A lysine near the end of the target's last helix stands out in this binding site, its long, positively charged side chain adjoining a strip of alanine, leucine and valine. The target is a colicin immunity domain-containing protein from Luteimonas, possibly a single domain of it, and the binder is a 113-residue nanobody.

Target sequence: MSRELEEYIDLIDEYLSSSIDSSHFCNRFIAKFKLAAELPEHEFSILDQLFSDADCFTEDQGLIASNPELYINADQLKERAAEALAALVKEAG

Starting nanobody: QVQLQESGGGLVQAGGSLRLSCAASGNTFNIHHMGWYRQAPGKEREFVAAIVLDVATSYADSVKGRFTISRDNAKNTVYLQMNSLKPEDTAVYYCASDALRYWGQGTQVTVSS

Here is the predicted structure of the unmutated complex.
């Protein structure tokens, strides 16, 4: 497992264990992914999907209510992060 | 801080089934990520299955469709239902948790032809 992949897994685990909240997770994850070194295609694809999910996260109930197909709440983001982690653990081997 | 104990291993004929259990004890409050790994003699430990938050699962290609991971949060226990077992599934099976920080002692599964 590469050091970079381990760092993503650790960050997702911090989030899923409630060590950081959704907003802090999104800020750290988005910043890390924008600075990404080269990743294998499969791992990049998994993280790119989570990046898209993090971009759709909001705590604004009005935005969620007005366009629920576009925005996701904290519970949905946790589910997306869990899906990403399960896929990443499989790719790591 | 967290102890994992596997059970349910044994000897089974090819085509048979077994269900493994992994009970977690100790400070289990933050355990959201659990998985199964296996190691055959002379081989490296390999991934078998993972479950995250009860909802996200993944499987090694060699076991997909035959093995099912599940979780009972009330009991802090993860299960591996193994169907259509093959001699190639013979290994010590390990439960792991929390970014692979905690490991069980392993349970032997032997599939005879």

Numbering is sequential along each chain and follows no antibody scheme. All structures and binding outcomes here are computed predictions; none is measured.

In the starting model, the binder's CDR2 lies along the target helix running through Lys78 to Lys90, while CDR1 reaches target Leu16 and Ser17. Framework Phe47 covers target Val89, Lys90 and Gly93, and framework Asp61 forms a salt bridge with Lys90. Every substitution is made in the nanobody, on the best design so far, called the template.

## Design 1: position 53

p.Leu53Met scores about level with the template. Leu53, in CDR2, rests against target Leu16, Lys78 and Ala82, and methionine keeps Leu16 and Ala82 while losing Lys78. A similarly sized nonpolar side chain appears to serve equally well. The template is unchanged.

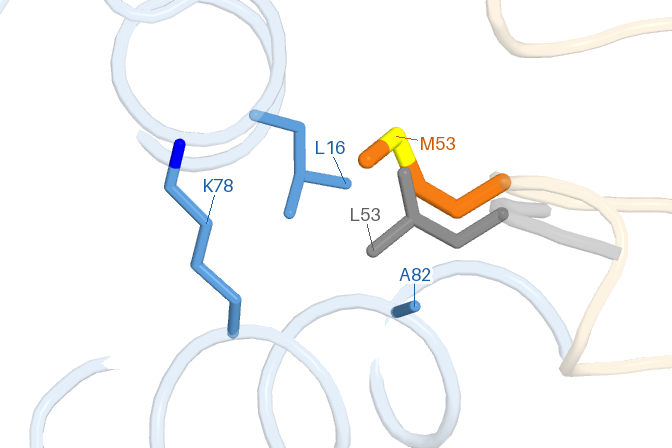
p.Leu53Met beside target Leu16, Lys78 and Ala82, with the old side chain gray, the new one orange and target residues blue. Here and below, any dashes link polar atoms that lie close in one sampled model; some don't hold up in repeat predictions, and the text doesn't count them.

## Design 2: position 53

With p.Leu53Pro, predicted affinity falls sharply. The nanobody can no longer be placed reliably, so its new contacts are unknown. Proline probably lacks leucine's reach toward target Leu16 and Ala82, and its ring may distort the loop. Leu53 stays.

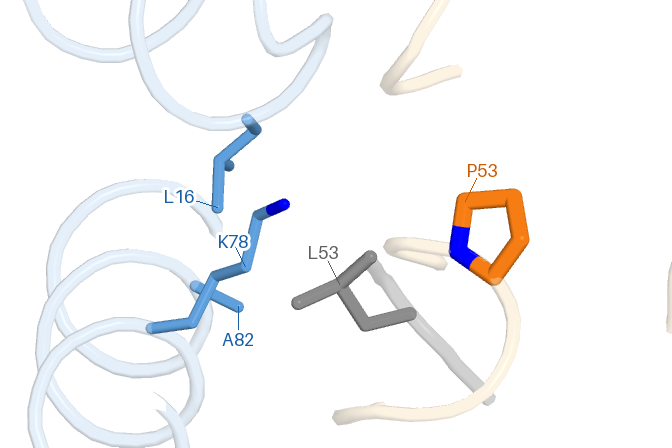
p.Leu53Pro with target Leu16, Lys78 and Ala82.

## Design 3: positions 56 and 59

p.Ala56Pro + p.Tyr59Asn scores far below the template and is discarded. In CDR2, Ala56 lies against target Ala82 and Glu83, and the Tyr59 backbone hydrogen-bonds to target Lys90. The variant has no dependable binding mode. Proline could strain the loop, but the two effects cannot be separated.

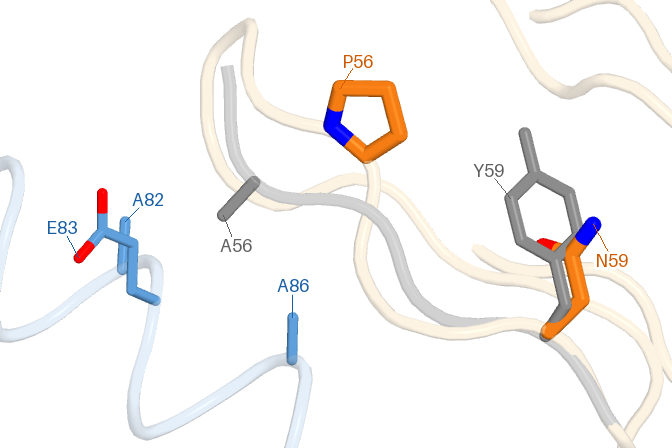
p.Ala56Pro + p.Tyr59Asn, laid onto the template's pose, with target Ala82, Glu83 and Ala86.

## Design 4: positions 53 and 59

Predicted affinity falls with p.Leu53Lys + p.Tyr59Asp. The complex becomes too uncertain to assign contacts. Lysine would bring a positive charge to the nonpolar patch at target Leu16 and Ala82, close to Lys78, though the aspartate may also contribute. Neither is kept.

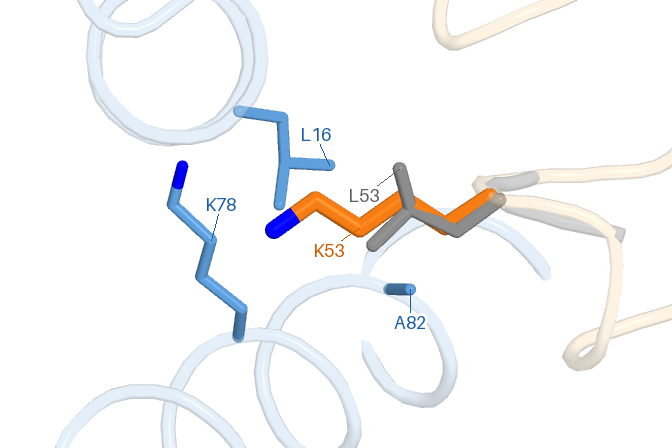
p.Leu53Lys, laid onto the template's pose, with target Leu16, Lys78 and Ala82.

## Design 5: position 58

p.Ser58Val scores below the template. Ser58, in CDR2, sits against target Ala86 and Lys90 and hydrogen-bonds to the Ala86 backbone. With valine, the binder's position is unresolved, perhaps because a branched side chain is too wide this close to the helix. Ser58 is retained.

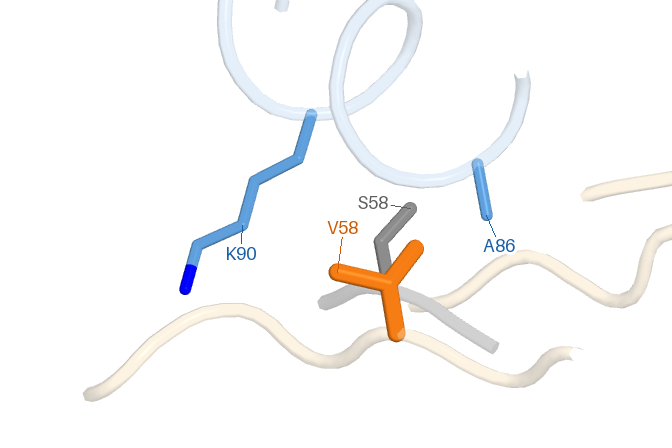
p.Ser58Val with target Ala86 and Lys90.

## Design 6: position 32

With p.His32Asn, predicted affinity rises. His32, in CDR1, simply leans on target Leu16 and Ser17. Asparagine keeps the Leu16 contact and hydrogen-bonds to Ser17 and to both the side chain and backbone of Asp13, so a compact amide seems to suit this polar edge.

Elsewhere, binder Ala50 meets target Val89 and binder Leu100 meets target Met1. Binder Asp98 approaches the similarly negative Asp13, and Phe47 loses a backbone hydrogen bond to target Gly93. This design becomes the template.

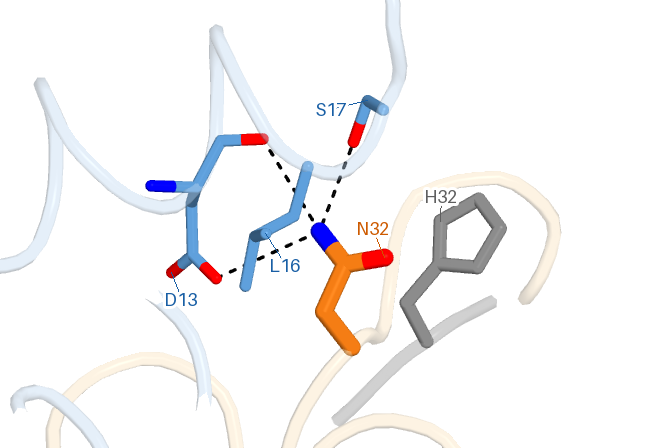
p.His32Asn with target Asp13, Leu16 and Ser17.

## Design 7: position 53

p.Leu53Arg scores far below the template. Leucine's contacts with target Leu16 and Ala82 give way to an unreliable model of the complex. Together with the methionine, proline and lysine results, this suggests that the patch needs an uncharged, nonpolar side chain with some reach. Leu53 remains.

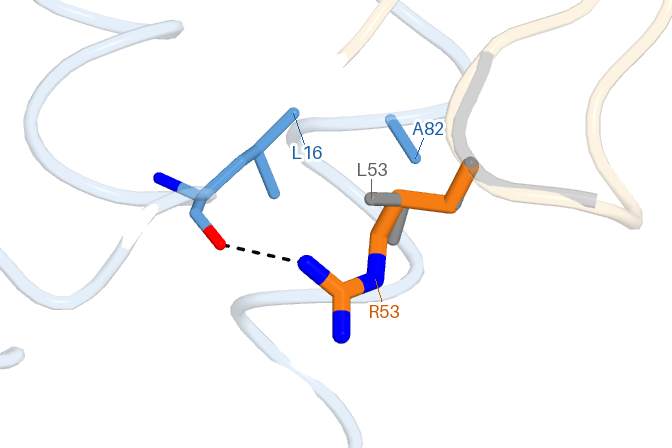
p.Leu53Arg with target Leu16 and Ala82.

## Design 8: positions 32 and 59

p.Asn32Leu + p.Tyr59Asp scores below the template and is dropped. Leucine touches target Leu16 and Ser17 but cannot make asparagine's hydrogen bonds, while Asp59 preserves the backbone bond to target Lys90. In CDR3, Arg101 loses a salt bridge with target Asp10, and Asp98 moves away from Asp13. The missing polar contacts may matter, but neither substitution is isolated.

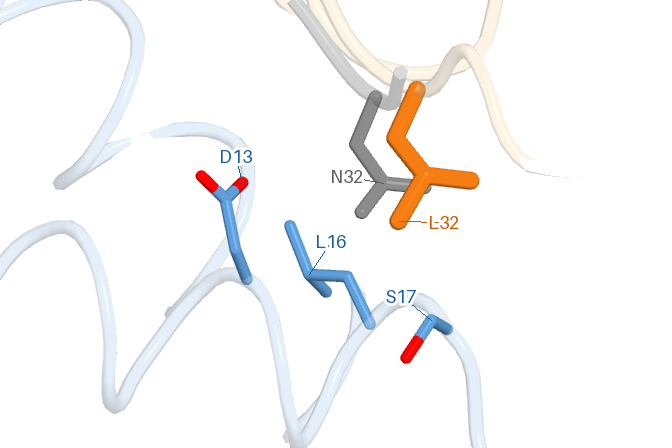
p.Asn32Leu with target Asp13, Leu16 and Ser17.

## Design 9: position 101

Predicted affinity falls with p.Arg101His. The shorter, mostly neutral histidine gives up the salt bridge to target Asp10 and finds no lasting partner. Binder Asn32 also loses its hydrogen bonds to the Asp13 and Ser17 side chains, and Ala50 leaves Val89, although Phe47 regains its bond to Gly93. Arginine may help steady this side of the interface, and it is kept.

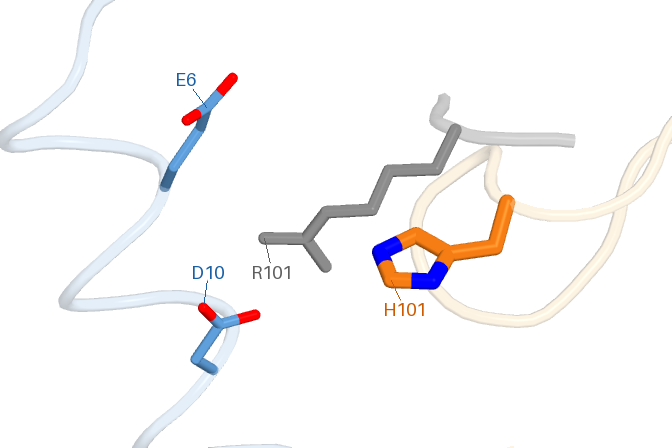
p.Arg101His with target Glu6 and Asp10.

## Design 10: positions 50 and 52

p.Ala50Ile + p.Val52Leu lands far below the template. In CDR2, Ala50 touches target Val89, and Val52 nestles among Ala82, Leu85 and Ala86. With both enlarged, no trustworthy arrangement emerges. Crowding against the helix is a plausible cause, from either position or both. The template stands.

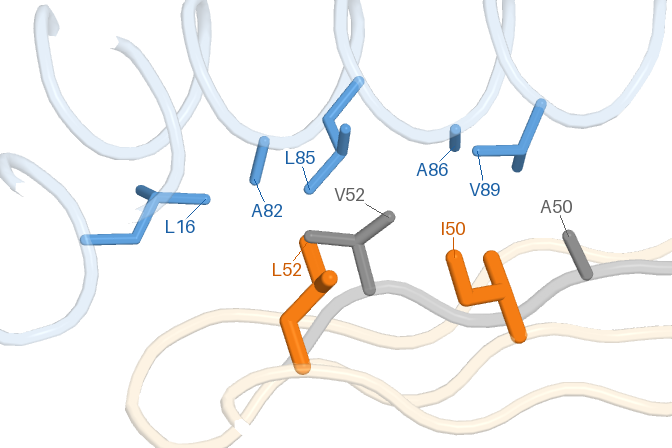
p.Ala50Ile + p.Val52Leu with target Leu16, Ala82, Leu85, Ala86 and Val89.

## Design 11: positions 30 and 32

p.Asn30Arg + p.Asn32Gln leaves predicted affinity essentially unchanged. Asn30, in CDR1, only grazes target Ser17, and arginine makes no consistent contact. Gln32 lies against Leu16 and Ser17 without asparagine's hydrogen bonds. The contacts do not explain the tie, which cautions against treating those bonds as essential. The pair is not adopted.

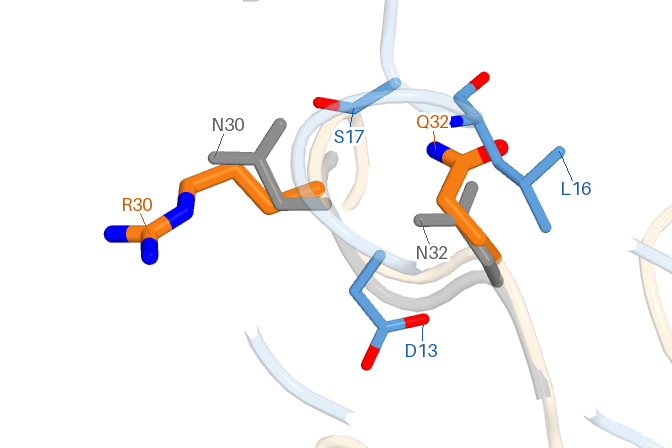
p.Asn30Arg + p.Asn32Gln with target Asp13, Leu16 and Ser17.

## Design 12: position 100

p.Leu100Tyr scores on a par with the template. Either side chain at this CDR3 position touches target Met1, and binder Asn32 trades its Ser17 hydrogen bond for simple contact. The ring finds no new partner, so Leu100 stays.

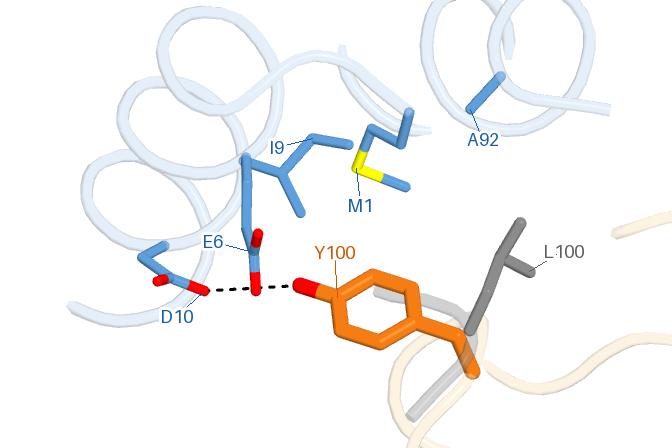
p.Leu100Tyr with target Met1, Glu6, Ile9, Asp10 and Ala92.

## Design 13: position 33

p.His33Thr scores above the template. His33, in CDR1, hydrogen-bonds to target Asp13 and presses against Leu85, whereas threonine only brushes Leu85 and Val89. Binder Leu100 also leaves Met1. Lost contacts do not account for a gain; a smaller side chain may let the surrounding surfaces settle more comfortably. This design is the new template.

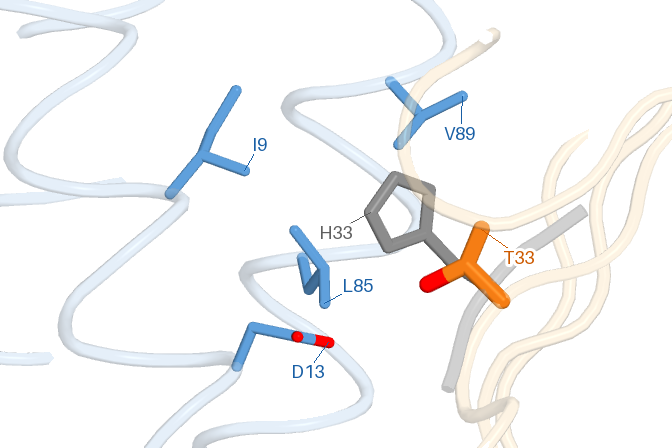
p.His33Thr with target Ile9, Asp13, Leu85 and Val89.

## Design 14: position 59

Predicted affinity holds steady with p.Tyr59Phe. The backbone bond to target Lys90 persists, though binder Ala50 slips off Val89. The tyrosine hydroxyl appears dispensable, and the template is unchanged.

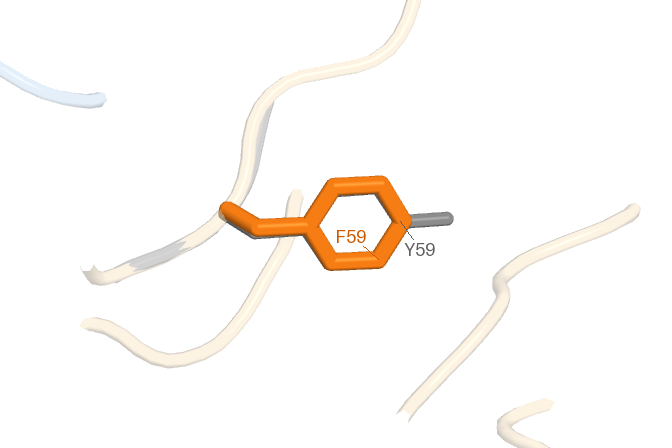
p.Tyr59Phe, with no target residue near enough to draw.

## Design 15: position 33

With p.Thr33Tyr, predicted affinity falls steeply. Threonine's light touch on target Leu85 and Val89 becomes a firmer contact with Val89 alone, and binder Ala50 loses Val89. Since threonine also outscores histidine, space for a ring seems limited here. Thr33 is retained.

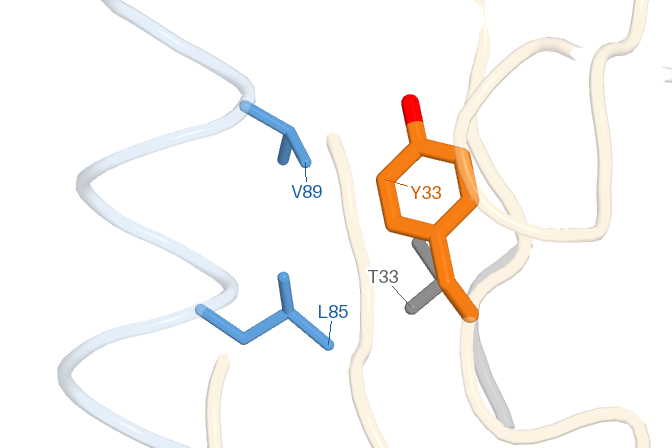
p.Thr33Tyr with target Leu85 and Val89.

## Design 16: position 59

p.Tyr59Ile scores much the same as the template. The hydrogen bond to target Lys90 comes from the main chain and survives, so an aromatic ring seems unnecessary. Tyr59 stays.

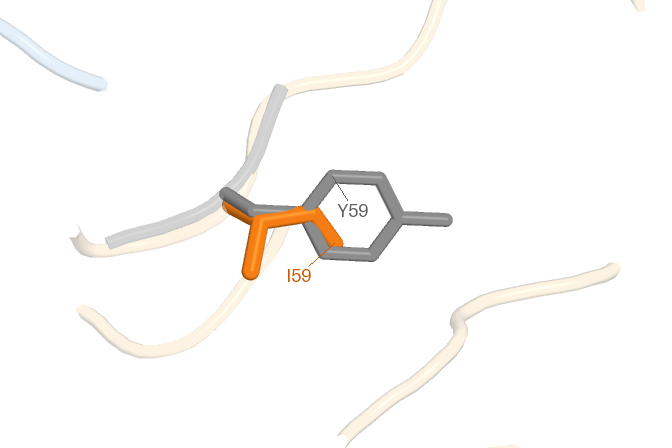
p.Tyr59Ile, with no target residue within drawing range.

## Design 17: position 59

p.Tyr59Leu makes little difference to predicted affinity and is not carried forward. The backbone again holds target Lys90. Large nonpolar residues appear interchangeable here, while asparagine and aspartate, seen only in lower-scoring pairs, cannot be judged alone.

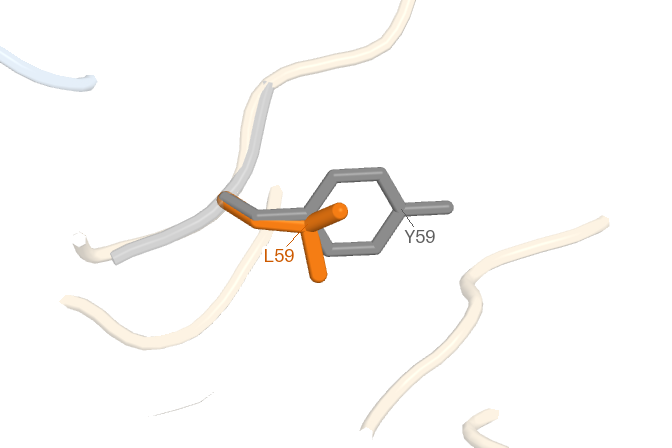
p.Tyr59Leu, with no target residue close enough to show.

## Design 18: position 58

p.Ser58Arg scores below the template. Arginine forms a salt bridge with target Glu83 and lies along Ala86, Ala87 and Lys90, but serine's bond to the Ala86 backbone disappears, as does binder Ala50's contact with Val89. As with valine, added bulk may be the difficulty, here outweighing a favorable charge pair. The substitution is discarded.

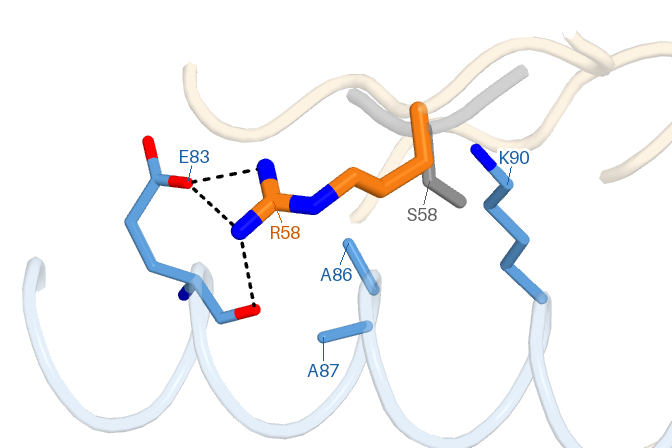
p.Ser58Arg with target Glu83, Ala86, Ala87 and Lys90.

## Design 19: positions 55 and 58

With p.Val55Leu + p.Ser58Ala, predicted affinity rises. Val55, in CDR2, has no persistent contact, whereas the longer leucine reaches target Lys78, Glu79 and Ala82. Ala58 stays against Ala86 and Lys90 without serine's hydrogen bond, suggesting that small size matters more there than the hydroxyl. Binder Ala50 loses Val89. The gain cannot be assigned to either substitution alone, and both are carried forward.

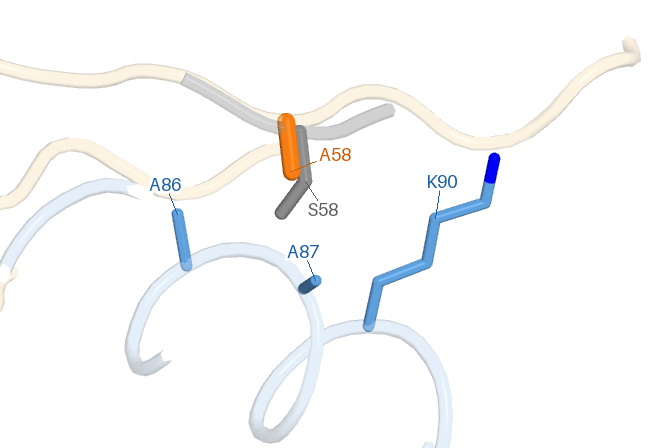
p.Ser58Ala with target Ala86, Ala87 and Lys90.

## The resulting nanobody

Design 19 is the best overall, carrying p.His32Asn + p.His33Thr + p.Val55Leu + p.Ser58Ala. It scores far above the starting nanobody, with a confidently predicted interface.

Final sequence: QVQLQESGGGLVQAGGSLRLSCAASGNTFNINTMGWYRQAPGKEREFVAAIVLDLATAYADSVKGRFTISRDNAKNTVYLQMNSLKPEDTAVYYCASDALRYWGQGTQVTVSS

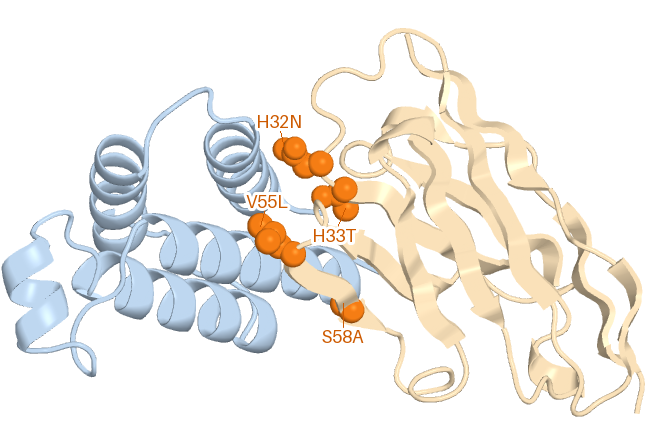
The whole final complex, with the target pale blue, the binder pale orange and side chains that differ from the start as orange spheres.

## What the predictions favor

The predictions favor a close, mostly nonpolar fit along the target helix from Lys78 to Lys90. Binder Val52 covers Ala82, Leu85 and Ala86, with Ala56 and Leu55 extending the contact toward Glu83, Glu79 and Lys78. Position 53 suits leucine or methionine against target Leu16, and positions 33 and 58 suit small residues such as threonine and alanine, respectively.

At one edge, binder Asn32 complements target Asp13 and Ser17, although glutamine paired with Arg30 does about as well. Arginine is preferred to histidine at 101, even though its Asp10 salt bridge is not among the final contacts. At the other edge, Phe47 covers target Val89 through Gly93, while Asp61 and the backbone of residue 59 hold Lys90. Phe47 and Asp61 are never varied, and position 59 accepts several large nonpolar side chains.

The predictions disfavor proline or positive charge at 53, rings at 33, valine or arginine at 58, and enlarging 50 and 52 together. On this surface, an added contact does not appear to make up for a side chain too large for its place.